# Nanobody substitutions against a ChrR cupin-like protein

The target is a ChrR Cupin-like domain-containing protein from Gammaproteobacteria.

Target sequence: MTTHTFDDHNIRWQKLGDFEHFTYYLFDVNIPLKTVDFIVKFDPNQSIFLHRHRALTHTFVLQGEHRLYEPDGGLKEVRPVGSYTASPAGEPHREGGGAEGAVVVYSIRGEAGVLFEVLDDDFNIVGTLGLEDFAQLLAQQNSL

Starting nanobody, numbered sequentially along the chain: EVQLVESGGGLVQAGGSLRLSCVASGITVETSSIAWYRQPPGNERDWVATISRSGIHYADSVKGRFTVSRDNAKNTLYLQMNSLEPEDTATYYCWDLWSGIWGQGTLVTVSS

Structure prediction before any mutation:
């Protein structure tokens, strides 16, 4: 029996500020076409900060188990390895990995420029990430 | 490197006004998501307001009294605080989402 795992030899995992339980790597940011493509690695059995997607997002699970949680931590959805999901802008949630974490590719259509809102536990918008923010992050990633 | 420096704090009487500044380097305030927080003496930091590309958002406790603005040429964010109350006494911080960097803070004391 042959077991395949995601080969990350060409991935230079990045941290986003002081946020915990994930790392990321940007593939491409296209301002004229308003698209962003990137990959995230989620820690096992942990969830990340509360956020809300503001754009159509295509999600591909390459390794492990992608878990979605309600704001209060209740499990909302489990997406197994090999799965694809298309999600419009939606409700606040948390994301994370299963017992072995998760590796997930995101392809986003950023029509309004804002892709994510970062929320605190009172649902205040404490930050945003848009196309220009991703372009700046990509520039920093490529300067390493 | 990202650096945020707050200024403009001081002693002001209730009902008064004060403008705080947050001068940024290493980021561009025009395209950043930056928040104002405050920490009352002996308490946790509370969110005050955020300026982002989607607009400006305020905590209910300051809505209508506080205004966030920016001067892109000076790479500076402002917090205009009007109708100040003793409960607004706190150290005020700006925080950059992207870098996770906090400023050093500026103390505002509102006397009765």
């Amino acid at each position: 029996m042959t077991t395949h795992t995601f080969d990350d030899h060409n991935i230079r995992w990045q941290k986003l500020g002081d946020f915990e339980h994930f790392t990321y790597y940007l593939f491409d940011v296209n301002i004229p076409l308003k698209t962003v493509d990137f990959i995230v690695k989620f820690d096992p059995n942990q969830s990340i900060f509360l956020h809300r997607h503001r754009a159509l997002t295509h999600t591909f699970v390459l390794q492990g188990e992608h878990r979605l949680y309600e704001p209060d931590g209740g499990l909302k959805e489990v997406r197994p390895v090999g799965s694809y999901t298309a999600s419009p802008a939606g409700e606040p949630h948390r994301e994370g990995g299963g017992a072995e974490g998760a590796v997930v590719v995101y392809s986003i259509r950023g029509e309004a420029g804002v892709l994510f809102e970062v929320l605190d536990d009172d649902f205040n918008i404490v930050g945003t990430l848009g196309l220009e923010d991703f372009a700046q992050l990509l520039a920093q990633q490529n300067s390493l | 490197e990202v650096q945020l420096v707050e200024s403009g704090g001081g002693l002001v009487q209730a009902g008064g006004s004060l403008r705080l500044s947050c001068v940024a380097s290493g980021i561009t305030v025009e395209t950043s998501s930056i928040a104002w927080y405050r920490q009352p003496p002996g308490n946790e930091r509370d969110w005050v307001a955020t300026i982002s590309r989607s607009g400006i958002h305020y905590a209910d406790s300051v809505k209508g009294r506080f205004t966030v603005s920016r001067d892109n040429a000076k790479n500076t964010l402002y917090l205009q605080m009007n109708s100040l109350e003793p409960e607004d006494t706190a150290t005020y911080y700006c925080w950059d989402l992207w870098s996770g960097i906090w400023g050093q803070g500026t103390l505002v004391t509102v006397s009765s």

All structures and binding outcomes here are computed from models of the complex, not measured.

## CDR1, CDR2 and the target strand around Val126

What happens with aspartate in place of Thr50, glycine in place of Ser54 and leucine in place of Gly100? Thr50 hydrogen-bonds to the backbone of target Ile125 and packs against Val126. Ser54 grazes target Val114, Glu117 and Thr128, while Gly100 brushes Gly17 and Asp18.

Prediction: The variant is predicted to bind far worse than its parent, the starting design. No reliable pose emerges, and the three substitutions cannot be judged separately.

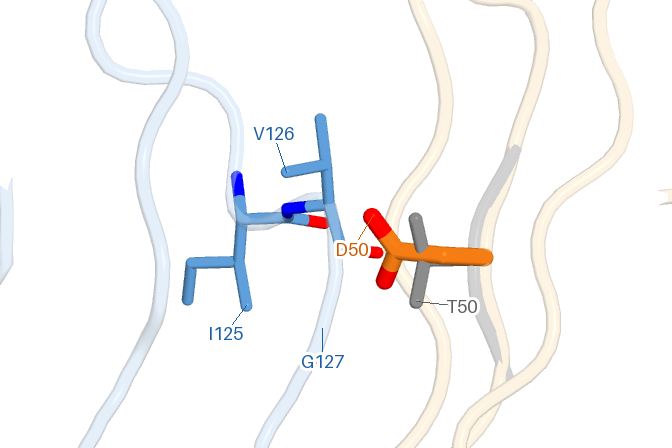
Aspartate in place of Thr50, overlaid on the parent's pose near target Ile125, Val126 and Gly127, with the old side chain gray, the new one orange and target residues blue. The close-ups each come from a single predicted structure, whose polar contacts are dashed; a bond that most other predictions lack is treated as absent in the text.

What about arginine in place of Ala35, a CDR1 residue just within reach of target Val126?

Prediction: This is expected to reduce affinity sharply, and the model finds no convincing pose. A long, charged side chain probably cannot fit beside this nonpolar patch.

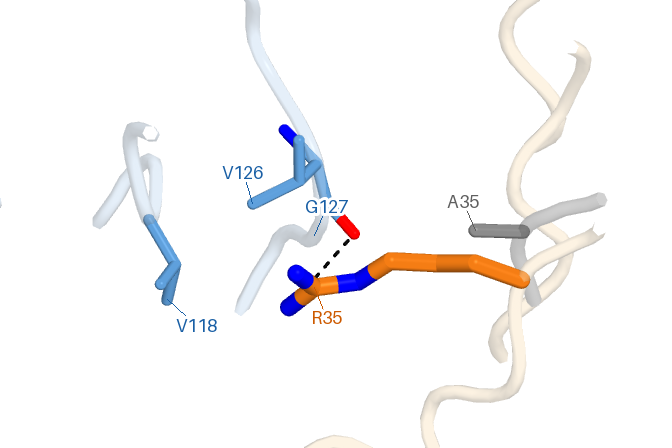
Arginine in place of Ala35, with target Val118, Val126 and Gly127.

How does isoleucine fare in place of Ser54, which only skims target Val114, Glu117 and Thr128?

Prediction: It is predicted to weaken binding, and the pose is uncertain. This edge of the interface may prefer a small polar group to a larger hydrocarbon.

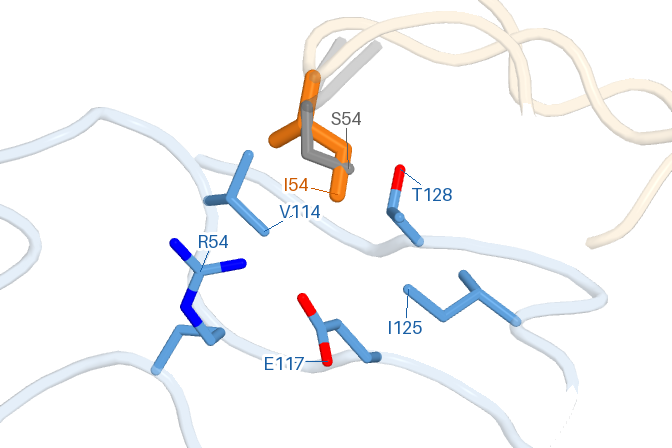
Isoleucine in place of Ser54, with target Val114, Glu117, Ile125 and Thr128.

## CDR3 and its nonpolar contacts

What does phenylalanine do in place of Trp98, the CDR3 residue resting on target Leu16?

Prediction: It is predicted to strengthen binding greatly, and this variant becomes the parent. Phe98 packs against target Leu129 and Asp133, and its backbone hydrogen-bonds to that of Gly17. Binder Arg53 also gains a hydrogen bond to target Gln136, and binder Leu97 reaches Leu129. The smaller ring seems to settle between the target's loop and helix in a way the indole cannot.

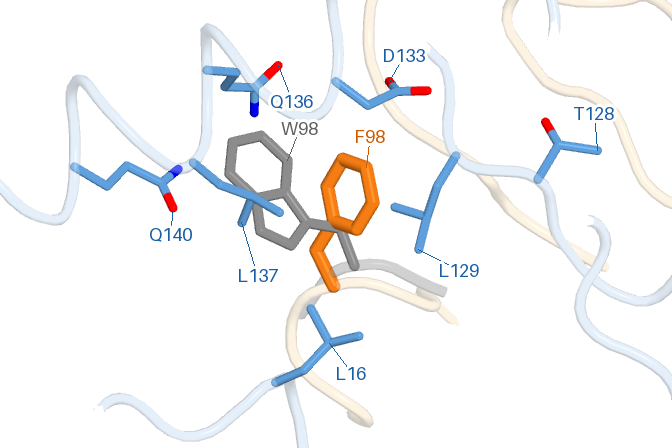
Phenylalanine in place of Trp98, with target Leu16, Leu129, Asp133, Gln136 and Leu137.

And tryptophan in place of Leu97, which lies against target Phe19, Gly127 and Leu129?

Prediction: The variant is predicted to bind worse. Trp97 keeps those contacts and adds target Leu16, Phe49 and Val118, but binder Thr50 loses a hydrogen bond to the backbone of target Val126. The large ring may shift the binder along the strand, offsetting the extra packing.

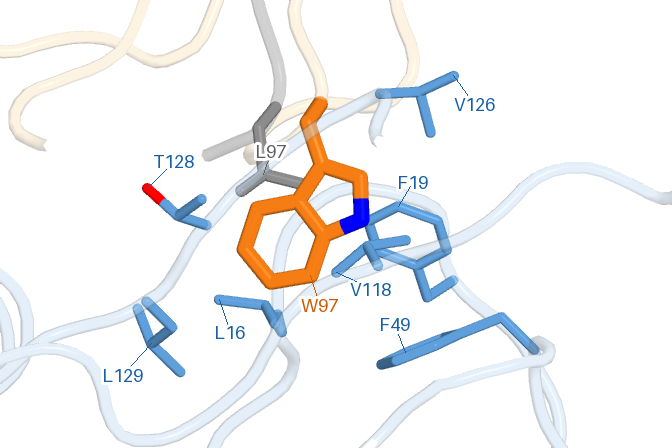
Tryptophan in place of Leu97, with target Leu16, Phe19, Phe49, Val118 and Leu129.

## Contacts near target Thr128 and the adjoining helix

What follows from asparagine in place of Ser52, which hydrogen-bonds to target Thr128?

Prediction: The substitution is predicted to diminish binding severely, leaving no dependable pose. Asparagine can also form hydrogen bonds, but its amide may be poorly placed for one that suits a short hydroxyl.

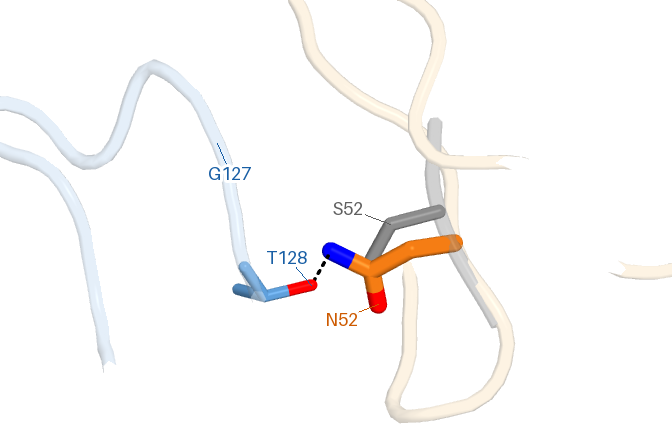
Asparagine in place of Ser52, with target Gly127 and Thr128.

What about threonine in place of Ser33, isoleucine in place of Trp95 and arginine in place of Phe98? Ser33 lightly touches target Val126, Gly127 and Thr128, and Trp95 rests on Phe19. Phe98 meets target Gly17, Leu129 and Asp133.

Prediction: Together they are expected to reduce affinity greatly, and no pose is trustworthy. Removing two aromatic rings from largely nonpolar surroundings is a plausible cause, though no substitution is isolated.

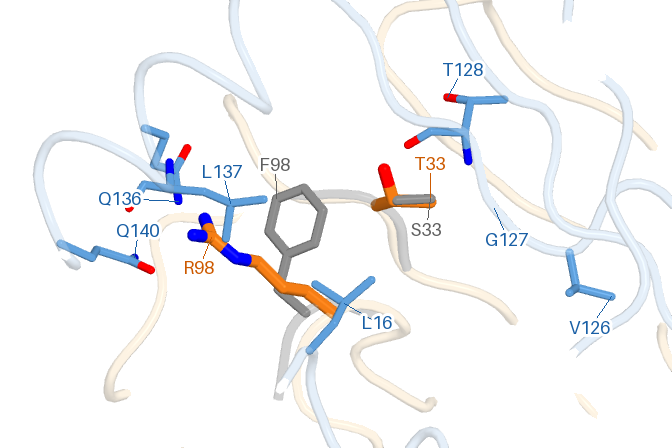
Arginine in place of Phe98 and threonine in place of Ser33, overlaid on the parent's pose near target Leu16, Gly127, Thr128 and Leu137.

How does histidine do in place of Arg53? On the target helix, the arginine packs against Glu132, forms salt bridges with Glu132 and Asp133, and hydrogen-bonds to Gln136.

Prediction: Histidine is predicted to weaken binding. It still leans on Glu132 and hydrogen-bonds to Asp133, but the salt bridges and the Gln136 bond disappear. Shorter and mostly uncharged, it probably serves this acidic surface less well.

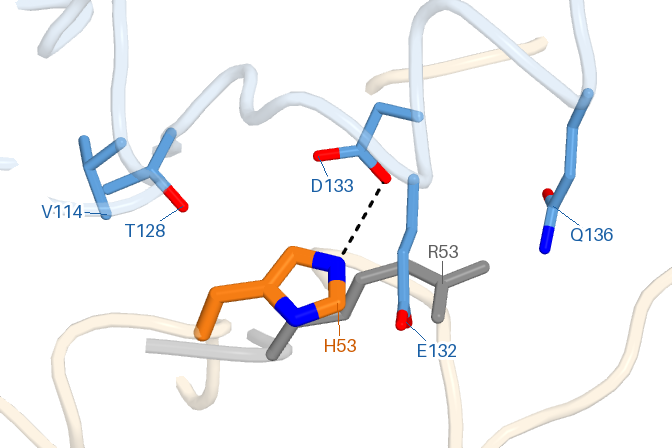
Histidine in place of Arg53, with target Glu132, Asp133 and Gln136.

## The rim and the helix face

What comes of isoleucine in place of Val29, aspartate in place of Thr31 and serine in place of Gly55? Val29 and Gly55 have no lasting contact with the target, and Thr31 only brushes its Asp133 and Gln136.

Prediction: The trio is expected to enhance affinity and is carried into the new parent. Ile29 stays clear of the target, Asp31 makes the same faint contacts, and Ser55 just reaches target Thr128. These contacts do not explain the gain, and no single substitution can be credited.

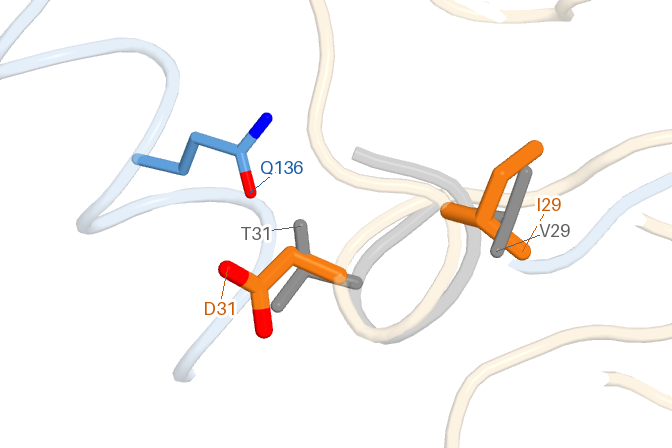
Aspartate in place of Thr31 and isoleucine in place of Val29, with target Gln136.

What is the effect of alanine in place of Gly100, which sits lightly against target Gly17 and Asp18?

Prediction: It is predicted to bind much worse. Ala100 packs against target Asp18 and binder Ser52 against Thr128, while binder Thr50 loses its bond to the Val126 backbone. Even a methyl group may push the binder out of position, or CDR3 may need glycine's backbone freedom.

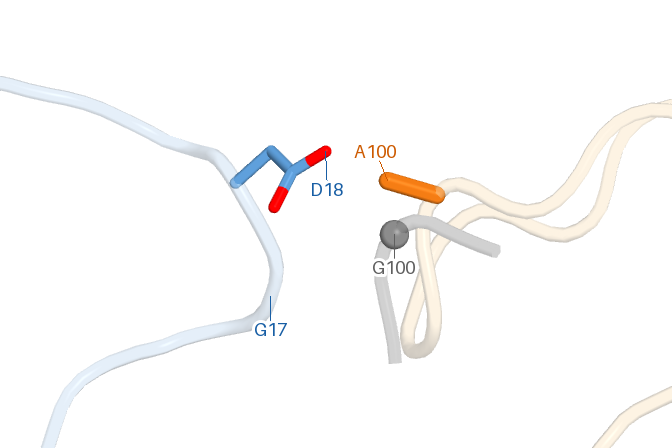
Alanine in place of Gly100, with target Gly17 and Asp18.

How about isoleucine in place of Asp31, aspartate in place of Ser52 and serine in place of Arg53? Asp31 skims target Asp133 and Gln136, Ser52 bonds to Thr128, and Arg53 engages Glu132, Asp133 and Gln136.

Prediction: This combination is predicted to diminish binding greatly. Ile31 packs against target Gln136, and Asp52 both bonds to and packs against Thr128, but Ser53 makes no stable contact. Losing the arginine is a likely contributor, since histidine there also carries a cost.

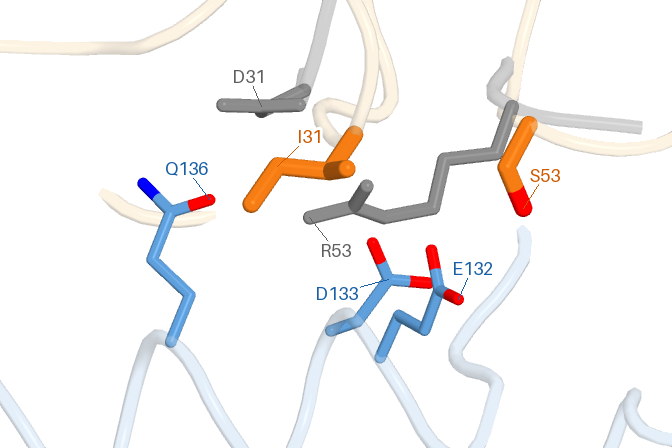
Serine in place of Arg53 and isoleucine in place of Asp31, with target Glu132, Asp133 and Gln136.

What happens with lysine in place of Arg53, the partner of target Glu132, Asp133 and Gln136?

Prediction: Lysine is expected to reduce affinity steeply. Only a salt bridge with Glu132 survives. Positive charge alone appears insufficient: arginine's broad guanidinium group can engage several neighbors at once, which lysine's single amine does not do here.

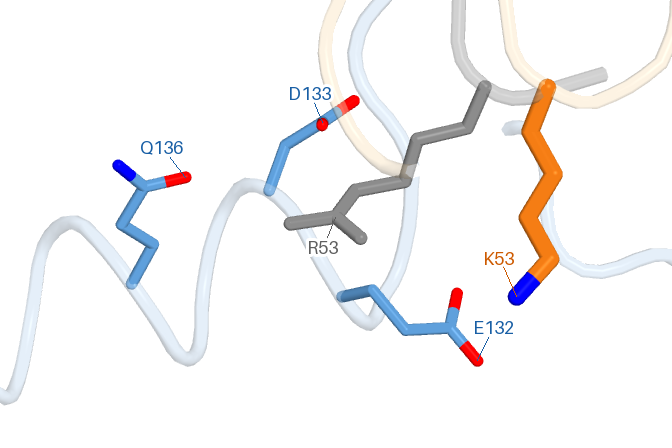
Lysine in place of Arg53, with target Glu132, Asp133 and Gln136.

## Along the target strand and its flanks

What does alanine do in place of Leu97, which now packs against target Phe19, Val118, Gly127 and Leu129?

Prediction: Predicted binding is about unchanged, and the parent keeps leucine. Ala97 only grazes target Phe19 and Val126. Binder Tyr37 gains a hydrogen bond to target Asp120, and binder Ser33 and Thr50 add packing on the strand. Meanwhile, binder Trp47 loses its packing on target Val126, Thr50 its bond to that residue, and Arg53 its salt bridge with Glu132. The gains may balance the losses.

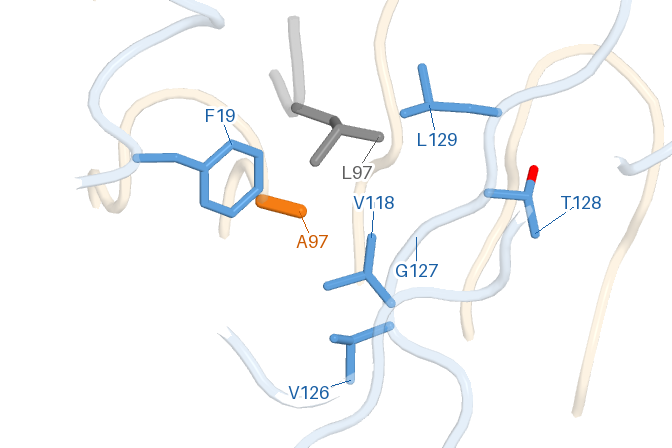
Alanine in place of Leu97, with target Phe19, Val118, Val126, Gly127 and Leu129.

And threonine in place of Ser54, whose only contact is a glancing one with target Val114?

Prediction: The variant is predicted to bind about as well as the parent, so serine stays. Thr54 brushes target Val114 and Thr128. Unlike isoleucine, it remains small and keeps a hydroxyl, which may be all this position needs.

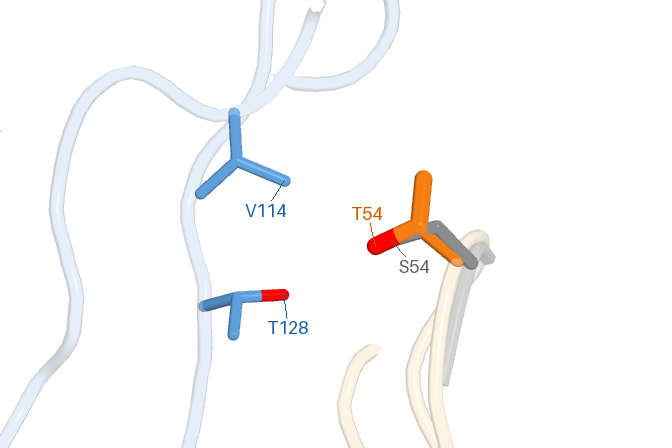
Threonine in place of Ser54, with target Val114 and Thr128.

How does leucine fare in place of Thr50, which packs against target Val126 and hydrogen-bonds to the backbone of Ile125 and Val126?

Prediction: Leucine is predicted to weaken binding. It covers target Ile125, Val126 and Gly127 but cannot make the hydroxyl's bonds, and binder Leu97 loses touch with Val118. The strand's exposed backbone apparently favors a polar partner over extra hydrocarbon.

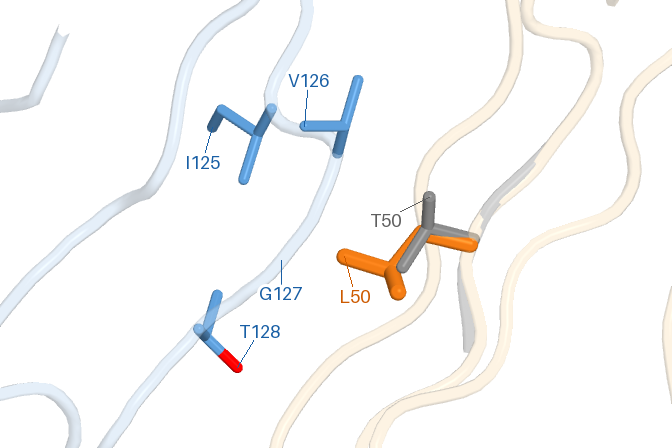
Leucine in place of Thr50, with target Ile125, Val126 and Gly127.

What about alanine in place of Ser52, methionine in place of His57 and histidine in place of Leu97? Ser52 bonds to target Thr128, His57 rests on Ile125, and Leu97 touches Phe19, Val118, Gly127 and Leu129.

Prediction: The variant is predicted to bind far worse, with no credible pose. Alanine cannot keep the Thr128 bond, and histidine brings polarity to a nonpolar patch, but their shares of the loss are unknown.

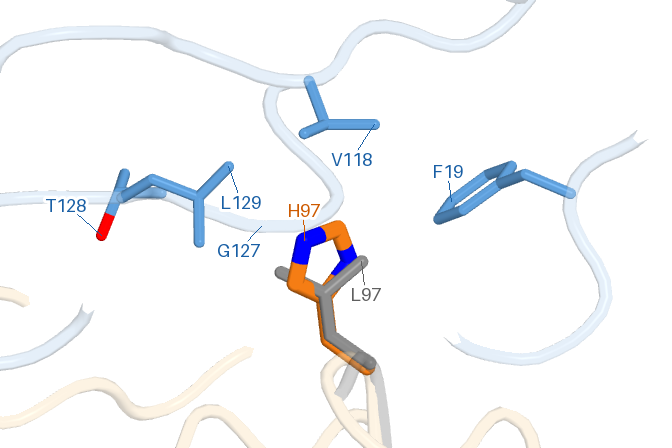
Histidine in place of Leu97, overlaid on the parent's pose near target Phe19, Val118, Gly127 and Leu129.

What results from asparagine in place of Ser33, which hydrogen-bonds to the backbone of target Thr128?

Prediction: It is predicted to boost binding, and the variant becomes the parent. Asn33 keeps that bond and adds packing against target Gly127. Binder Phe98 gains contact with target Gln136, although Leu97 lets go of Gly127 and Leu129. Because glycine has no side chain, there is probably room for the longer amide to lie along the strand.

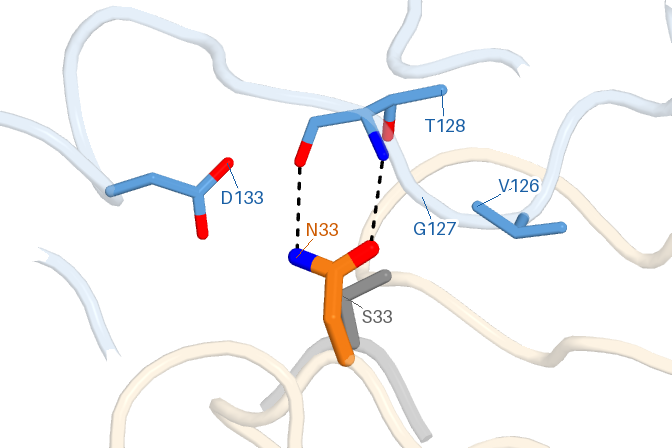
Asparagine in place of Ser33, with target Val126, Gly127 and Thr128.

What happens with glycine in place of Ala35, phenylalanine in place of Trp95 and methionine in place of Phe98? Ala35 grazes target Val126 and Trp95 lies on Phe19. Phe98 bonds through its backbone to target Gly17 and packs against Leu129, Asp133, Gln136 and Leu137.

Prediction: The set is expected to reduce affinity drastically, and the model settles on no firm pose. Smaller or more flexible side chains may leave the interface poorly filled, though none can be blamed individually.

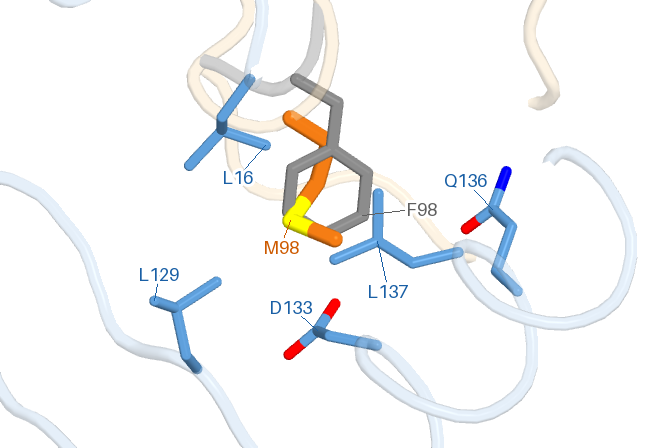
Methionine in place of Phe98, with target Leu16, Leu129, Asp133, Gln136 and Leu137.

## What the target favors

The best design carries Ile29, Asp31, Asn33, Ser55 and Phe98. It is predicted to bind far better than the starting nanobody, and its modeled interface is confident.

Its sequence: EVQLVESGGGLVQAGGSLRLSCVASGITIEDSNIAWYRQPPGNERDWVATISRSSIHYADSVKGRFTVSRDNAKNTLYLQMNSLEPEDTATYYCWDLFSGIWGQGTLVTVSS

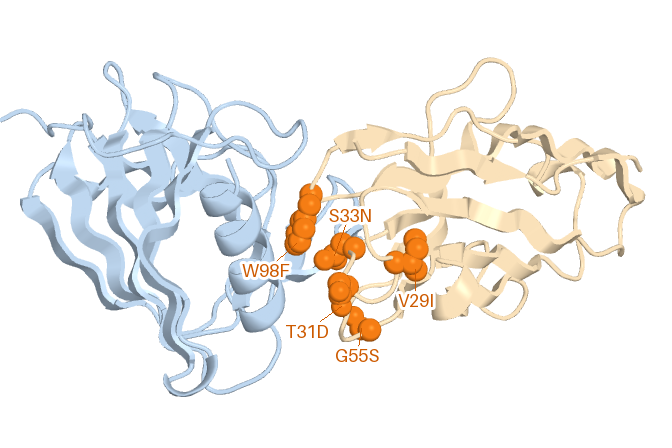
The whole complex, with the target pale blue, the binder pale orange and side chains that differ from the start as orange spheres.

Along the target strand, the predictions favor compact polar side chains on the binder: Thr50 for the Val126 backbone, Ser52 for Thr128, and Asn33 for Gly127 and the Thr128 backbone. Binder Trp47 and His57 add packing across target Asn124 to Val126, though neither is tested alone.

At the helix, they favor arginine at binder position 53, spanning target Glu132, Asp133 and Gln136. Phenylalanine at 98 fits against target Leu129 and the helix while its backbone bonds to Gly17. Binder Trp95 and Leu97 cover target Phe19, with alanine tolerated at 97.

The predictions argue against added bulk at binder positions 35, 52, 97 and 100, large nonpolar side chains at 50 and 54, lysine or histidine at 53, and tryptophan at 98. More contacts alone do not ensure better predicted binding, especially when they come with the loss of a hydrogen bond to the target strand.